# Designing a minibinder against ApaG

The target is ApaG from a Myxococcales bacterium, annotated as a Co2+/Mg2+ efflux protein.

Target sequence: MSRRQHGILVTARAQYIPEQSDPAQHRWFFAYRVRILNQGHFPAKVLRRHWVISNGRGEVEEIEGEGVIGATPWLPPTAAFEYTSFCPLPTPNGMMRGGLSLVRDDGQEFQVEIPAFELVSSEELLQ

The binder, a 93-residue miniprotein, starts as: MFSEKELEIADAIGAKFFELLERYLKKGKNFNYLIRVYDKDGNLLAALQQPPGPGSPLTEEEEKEIRKELEKIAEEFKEFYKKRGIDVKVEIE

The predicted pose of the binder on its target:
């Protein structure tokens, strides 16, 4: 899924990792990959992330933190920052959505949405 | 300024990093790899990171295999930027 806002294109998707999961203990482990591309004409720095994570029982967790994976990347025009992180769930499926806070060199802050994407442990069973 | 076609080529090079490491994630392996691409002035042009998870450590043979493939990906980034007149430094961690 991708979304372009303020010249910033964000894509995200998840992958189930069965070898790091333990369904008998109600733990389904997912990796998710996020790509942040600056297609605009001005630099931007990623300051904070916000995630809304829902599981298969409709329970919701919100996470907010500085940076992404311990970094606050400064992205000049055309630069990309791509990373993975992990999301364990107590159910075999769920969903993530969120946003990034960024700042221009002149100090103006803005937000970019990260489109919702599903976390599905049985994706390979669907054709 | 990259064209849409050039952006697709750059994305495909980056995808090779994650596709490579996905094979080891699916084997239940744990590792931490990072590629950063910089221009001559030190500006970041691309960064790709697969941070550690809960799996088992890589074997020495697996580390050697992955490193060889990461070096090839790094060379692809160097060639991509060189064709655009940009000399880059590529770091693999």
């Amino acid at each position: 899924m991708s979304r372009r806002q303020h010249g910033i294109l964000v894509t995200a998707r998840a992958q189930y990792i069965p070898e790091q999961s333990d369904p008998a203990q109600h733990r389904w482990f997912f990796a998710y990959r996020v790509r942040i591309l600056n297609q605009g004409h001005f630099p931007a720095k990623v300051l904070r992330r916000h995630w809304v994570i829902s599981n298969g029982r409709g329970e919701v967790e919100e996470i907010e933190g500085e940076g992404v994976i311990g970094a606050t990347p400064w992205l000049p025009p055309t630069a990309a920052f791509e990373y993975t992180s992990f999301c364990p769930l107590p159910t075999p499926n769920g969903m993530m959505r969120g946003g990034l806070s960024l700042v221009r060199d002149d100090g103006q802050e803005f937000q970019v949405e990260i489109p919702a994407f599903e976390l599905v442990s049985s994706e390979e069973l669907l054709q | 300024m990259f064209s849409e076609k050039e952006l697709e080529i750059a994305d495909a090079i980056g995808a090779k990093f994650f596709e490579l490491l996905e094979r080891y994630l699916k084997k239940g392996k744990n590792f931490n790899y990072l590629i950063r691409v910089y221009d001559k002035d030190g500006n970041l042009l691309a960064a790709l990171q697969q941070p550690p998870g809960p799996g088992s450590p890589l074997t020495e043979e697996e580390e050697k295999e992955i490193r060889k493939e990461l070096e090839k990906i790094a060379e692809e980034f160097k060639e991509f930027y060189k064709k655009r007149g940009i000399d880059v430094k590529v770091e693999i961690e």

The site is the edge of a beta sheet and its adjoining face. The binder's second strand pairs with target Ala80, Glu82 and Thr84, while its first helix lies across target Arg35, Arg33, Gln15 and Ile17. All structures and effects here come from computer prediction, with nothing measured in a lab. Each mutant is made from, and compared with, the best design so far.

## The rim and the paired strand

Leu7Asn + Pro54Gln ranks worse than the start. Binder Leu7 grazes target Gln39, and Pro54 rests against target Gln20 and Phe29. The mutant cannot be placed reliably, so either loss of a nonpolar side chain could be responsible.

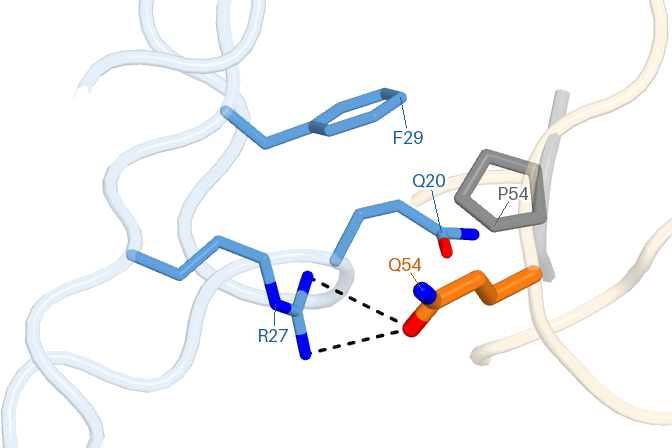
Pro54Gln near target Gln20, Arg27 and Phe29, with the old side chain gray, the new one orange and target residues blue. Throughout, dashed lines are the polar contacts of just the one model drawn; only those that persist from model to model count as bonds in the text.

Lys26Arg + Gln49Asn also underperforms in silico. Lys26 brushes target Gln15 and Glu19, while Gln49, in the paired strand, leans on target Ile69. Asparagine may be too short for that contact, but with no dependable model of the complex this remains a guess.

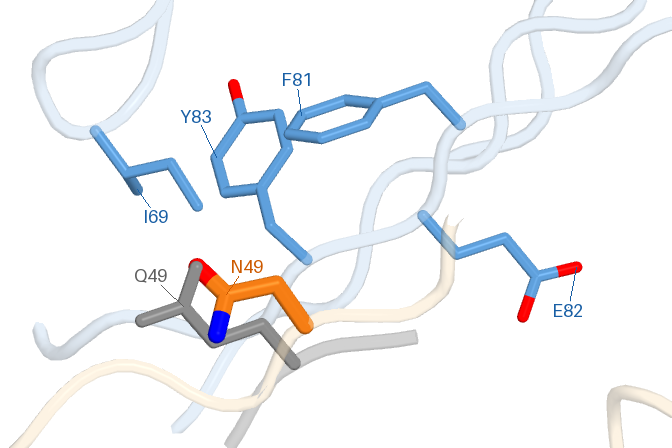
Gln49Asn beside target Ile69, Phe81, Glu82 and Tyr83.

Ala46Val has a large positive predicted effect and becomes the best design so far. Both side chains only skim target Ala80, and a few contacts elsewhere disappear, so the contacts don't explain the gain. Beta-branched valine favors strands and may steady the one that pairs with the target.

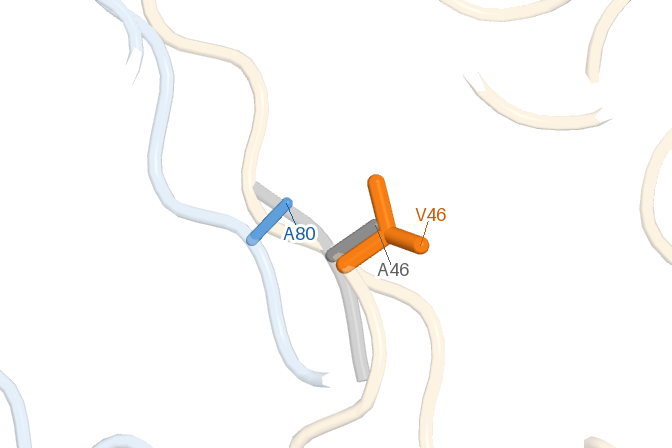
Ala46Val next to target Ala80.

## The helix and the sheet edge

With Ala15Asp + Lys26His, predicted binding is stronger, and both replacements are kept. Where alanine hardly reached target Arg33, Asp15 forms a salt bridge, though close to the like charge of target Glu82. His26 turns lysine's glancing contacts into hydrogen bonds with target Gln15 and Glu19 and lies against Ile17. Either end of the helix could supply the gain.

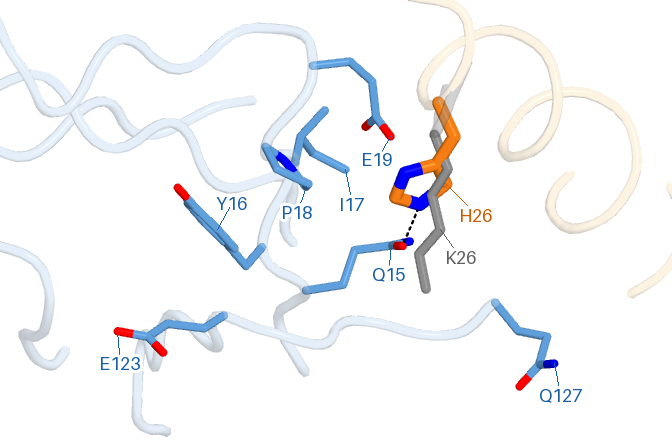
Lys26His among target Gln15, Tyr16, Ile17, Pro18 and Glu19.

Asp11Glu + Gln49Phe outperforms that design in silico and is carried forward. Glu11 stays against target Arg35 but loses aspartate's salt bridge. Phe49 keeps the backbone hydrogen bonds to target Glu82 and Thr84 and offers Ile69 a greasy ring instead of an amide. Binder Leu7 also settles against target Gln39. The ring is a plausible cause, but it is not tested alone.

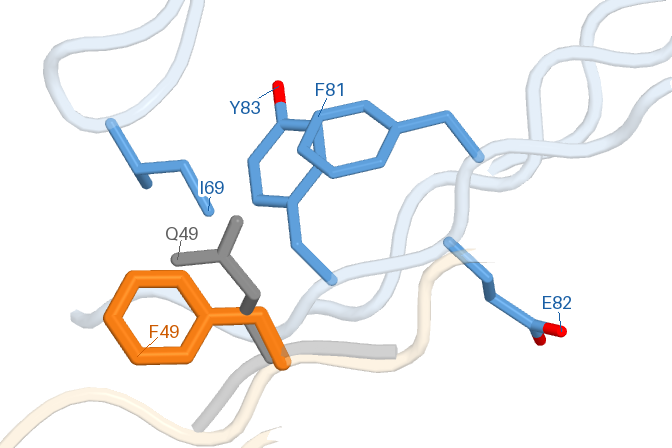
Gln49Phe beside target Ile69, Phe81, Glu82 and Tyr83.

The predicted effect of Gln50Asp + Gly53Ala is negative. Ala53 meets target Phe86 more fully than glycine does, but the shorter Asp50 gives up most of glutamine's contact with target Thr84. That loss, or reduced freedom in the binder's loop, may outweigh the added methyl.

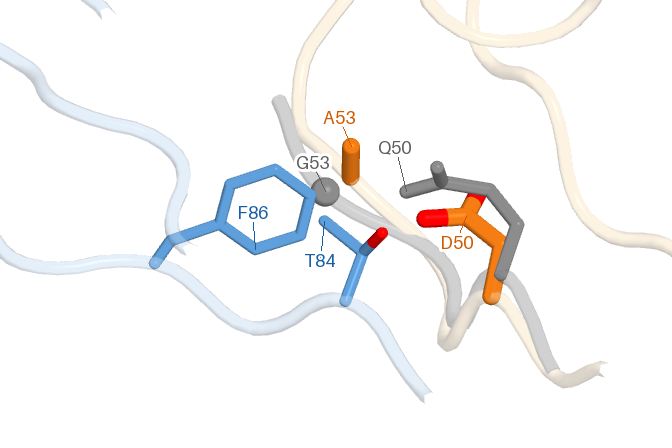
Gln50Asp + Gly53Ala near target Thr84 and Phe86.

Leu48Gln ranks worse. Leucine makes only slight contact with target Glu82, whereas glutamine hydrogen-bonds to it. Perhaps the bond merely replaces one to water, while the binder loses useful hydrophobic bulk.

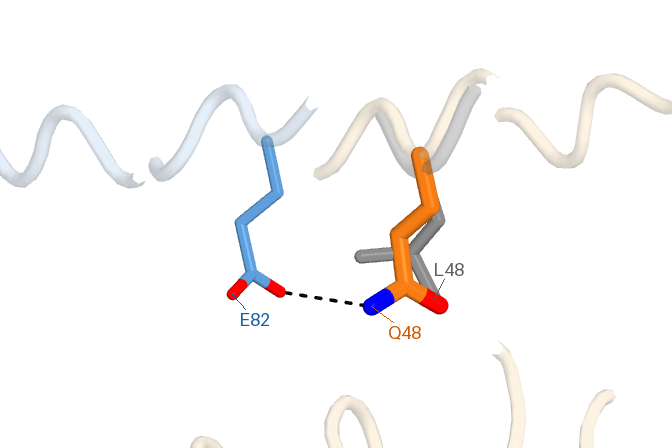
Leu48Gln facing target Glu82.

Predicted binding is much weaker for Tyr24Val + Leu45Met. Met45 retains leucine's backbone bond to target Ala80, and neither residue at binder position 24 consistently reaches the target. Binder Pro51 loses its contact with target Thr84, and Pro54 its backbone bond to target Gln20, which suggests an indirect effect through the binder's own packing.

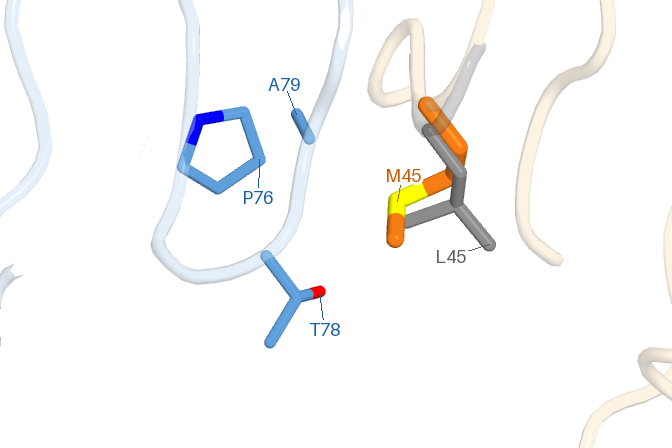
Leu45Met near target Pro76, Thr78 and Ala79.

Leu48Gln + Phe49Met underperforms in silico. Gln48 again bonds to target Glu82, and Met49 preserves the strand pairing and the contact with target Ile69 while adding Phe81. Since Leu48Gln is unfavorable alone, methionine cannot be singled out for blame.

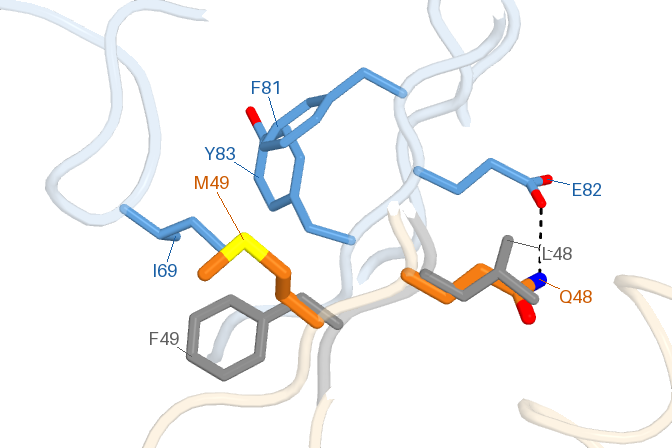
Phe49Met + Leu48Gln beside target Ile69, Phe81, Glu82 and Tyr83.

## The helix ends and nearby strand and loops

Leu7Gly + Lys29Ser ranks far worse. Leu7 covers target Leu37 and Gln39, whereas glycine only grazes Arg35. Ser29, like lysine, stays marginal near target Gln20. Binder His26 also loses its hold on target Gln15 and Ile17. Glycine probably costs both hydrophobic contact and helix stability, though the serine may contribute.

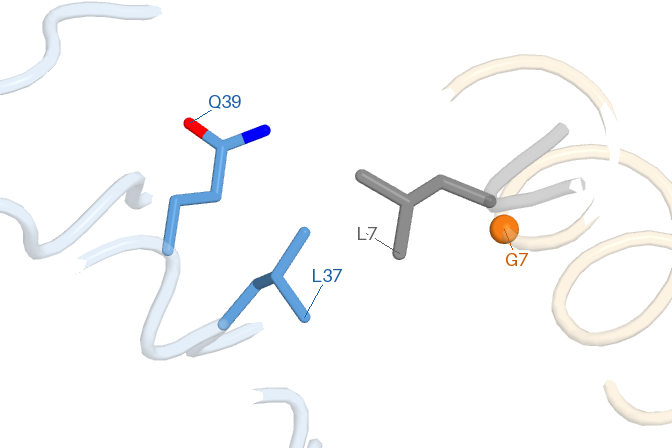
Leu7Gly beside target Leu37 and Gln39.

Ala47Leu leaves predicted binding essentially unchanged and is not kept. Leucine maintains the backbone bonds to target Ala80 and Glu82 and the contact with Phe81, and also reaches Ile69. There seems to be room here, but little reward for filling it.

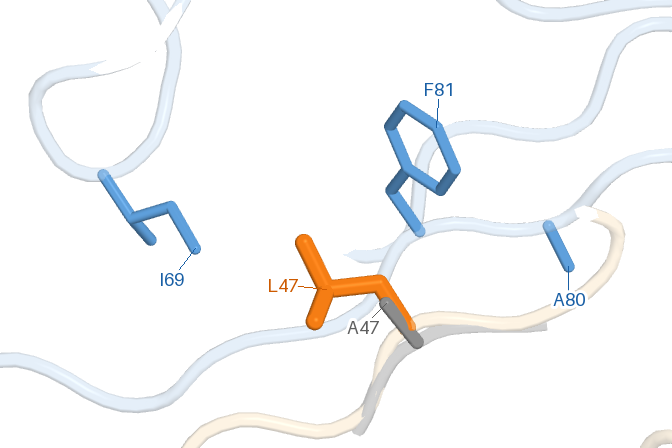
Ala47Leu against target Ile69, Ala80 and Phe81.

Phe2Val + Gly28Thr has a strongly negative predicted effect. Val2 still meets target Thr78, and Thr28 trades faint contact with target Glu19 and Gln20 for faint contact with Gln20 and Phe86. Nearby, binder Leu25 leaves target Phe86, and His26 leaves Gln15 and Ile17. The loop after the helix may need a backbone shape that suits glycine.

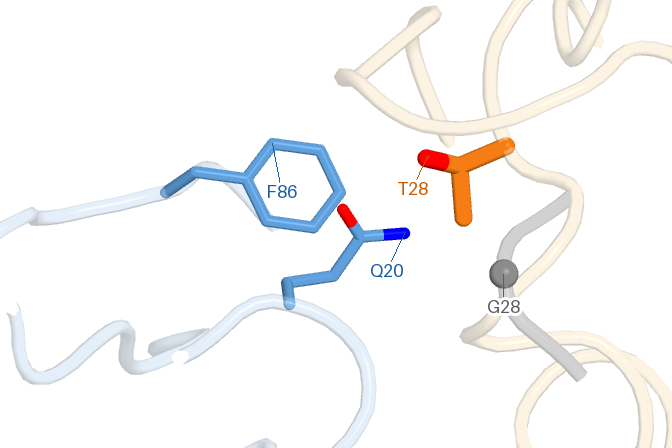
Gly28Thr near target Gln20 and Phe86, with the old binder laid onto the new pose.

## The sheet face and its flanking loops

Phe18Met + Pro54Arg underperforms badly in silico. The Phe18 ring lies across target Arg33, Glu82 and Tyr83, while methionine meets Thr84 instead. Arg54 keeps the backbone bond to target Gln20, but gives up proline's fit against Gln20 and Phe29 and brings positive charge near target Arg27. Both changes look costly, and their shares cannot be separated.

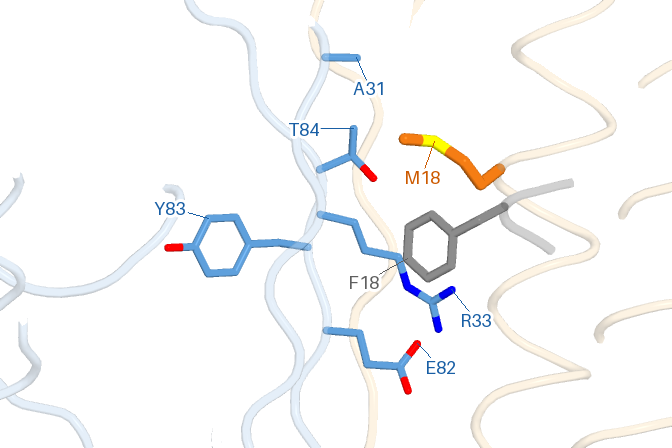
Phe18Met among target Ala31, Arg33, Glu82, Tyr83 and Thr84.

Asn43Leu ranks much worse. Asparagine brushes target Pro76, and leucine adds only light contact with Trp74 and Ala79. The binder shifts, and its Leu44 takes over Leu45's backbone bond to target Ala80. Asparagine may shape the turn that keeps the strand aligned.

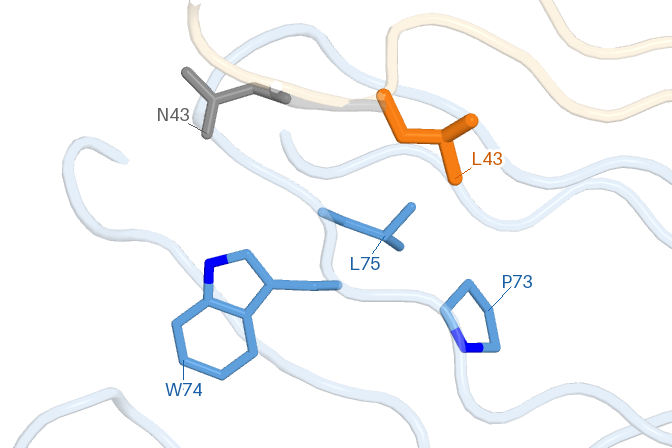
Asn43Leu near target Pro73, Trp74 and Leu75, with the old binder laid onto the new pose.

Phe18Arg makes predicted binding far weaker. Arginine still lies against target Arg33, but loses the ring's contacts with Glu82 and Tyr83 and places positive charge beside target Arg13 and Arg33. Poorer packing and repulsion probably both matter.

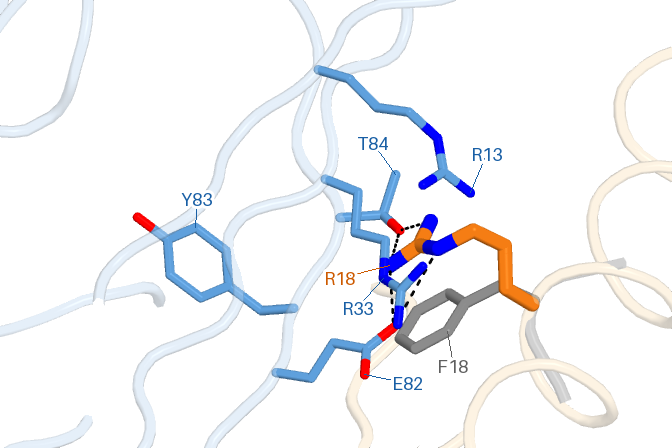
Phe18Arg among target Arg13, Arg33, Glu82, Tyr83 and Thr84.

For Glu11Tyr + Phe18Arg, the predicted effect is again strongly negative. Tyr11 keeps the contact with target Arg35 and adds Leu37, which binder Leu7 vacates. Arg18 again crowds the like charge of target Arg33, and binder Asp15 loses its salt bridge there. Tyrosine does not rescue the loss of the phenylalanine.

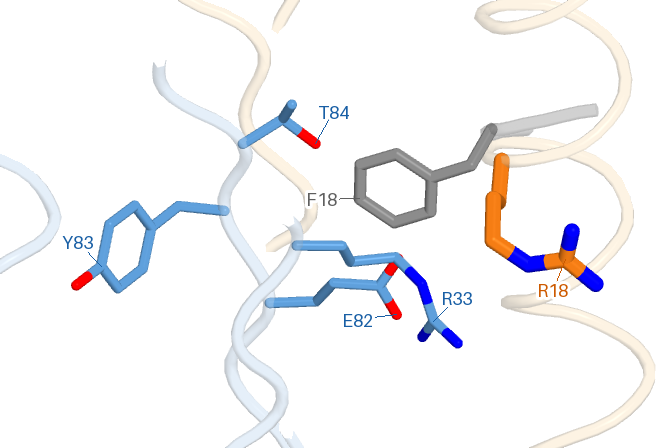
Phe18Arg beside target Arg33, Glu82, Tyr83 and Thr84.

## What the target wants

The best design overall carries Asp11Glu + Ala15Asp + Lys26His + Ala46Val + Gln49Phe. It ranks far better than the start, with a confidently predicted interface.

Final sequence: MFSEKELEIAEAIGDKFFELLERYLHKGKNFNYLIRVYDKDGNLLVALFQPPGPGSPLTEEEEKEIRKELEKIAEEFKEFYKKRGIDVKVEIE

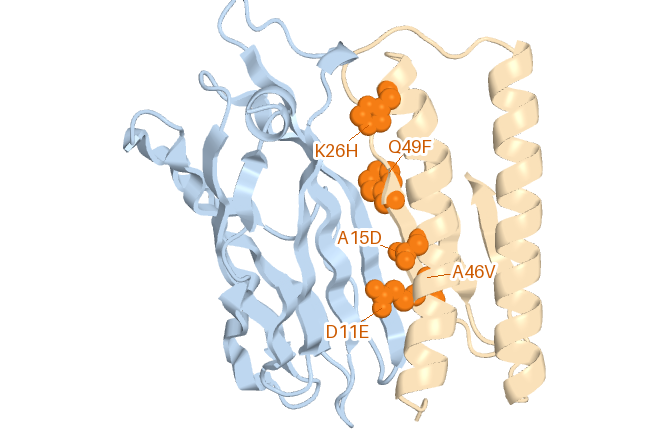
The final complex, with the target pale blue, the binder pale orange and side chains that differ from the start as orange spheres.

The predictions favor a binder strand whose positions 45, 47 and 49 pair with target Ala80, Glu82 and Thr84. That strand does best with valine at 46, leucine at 48 and asparagine at 43 in the preceding loop. On the binder's helix, they favor an aromatic ring at 18, over target Arg33, Glu82 and Tyr83.

Support from paired replacements is less certain. It points to an acid at binder position 15 for target Arg33, histidine at 26 for target Gln15 and Glu19, and nonpolar side chains at 7, 49 and 54 for target Leu37, Ile69 and Phe29, respectively.

The models argue against positive charge near the target's arginines, and against trading leucine at binder position 48 for a hydrogen bond. They also advise care with binder Tyr24, Gly28 and Asn43, which have little or no contact with the target but may hold the interface in shape.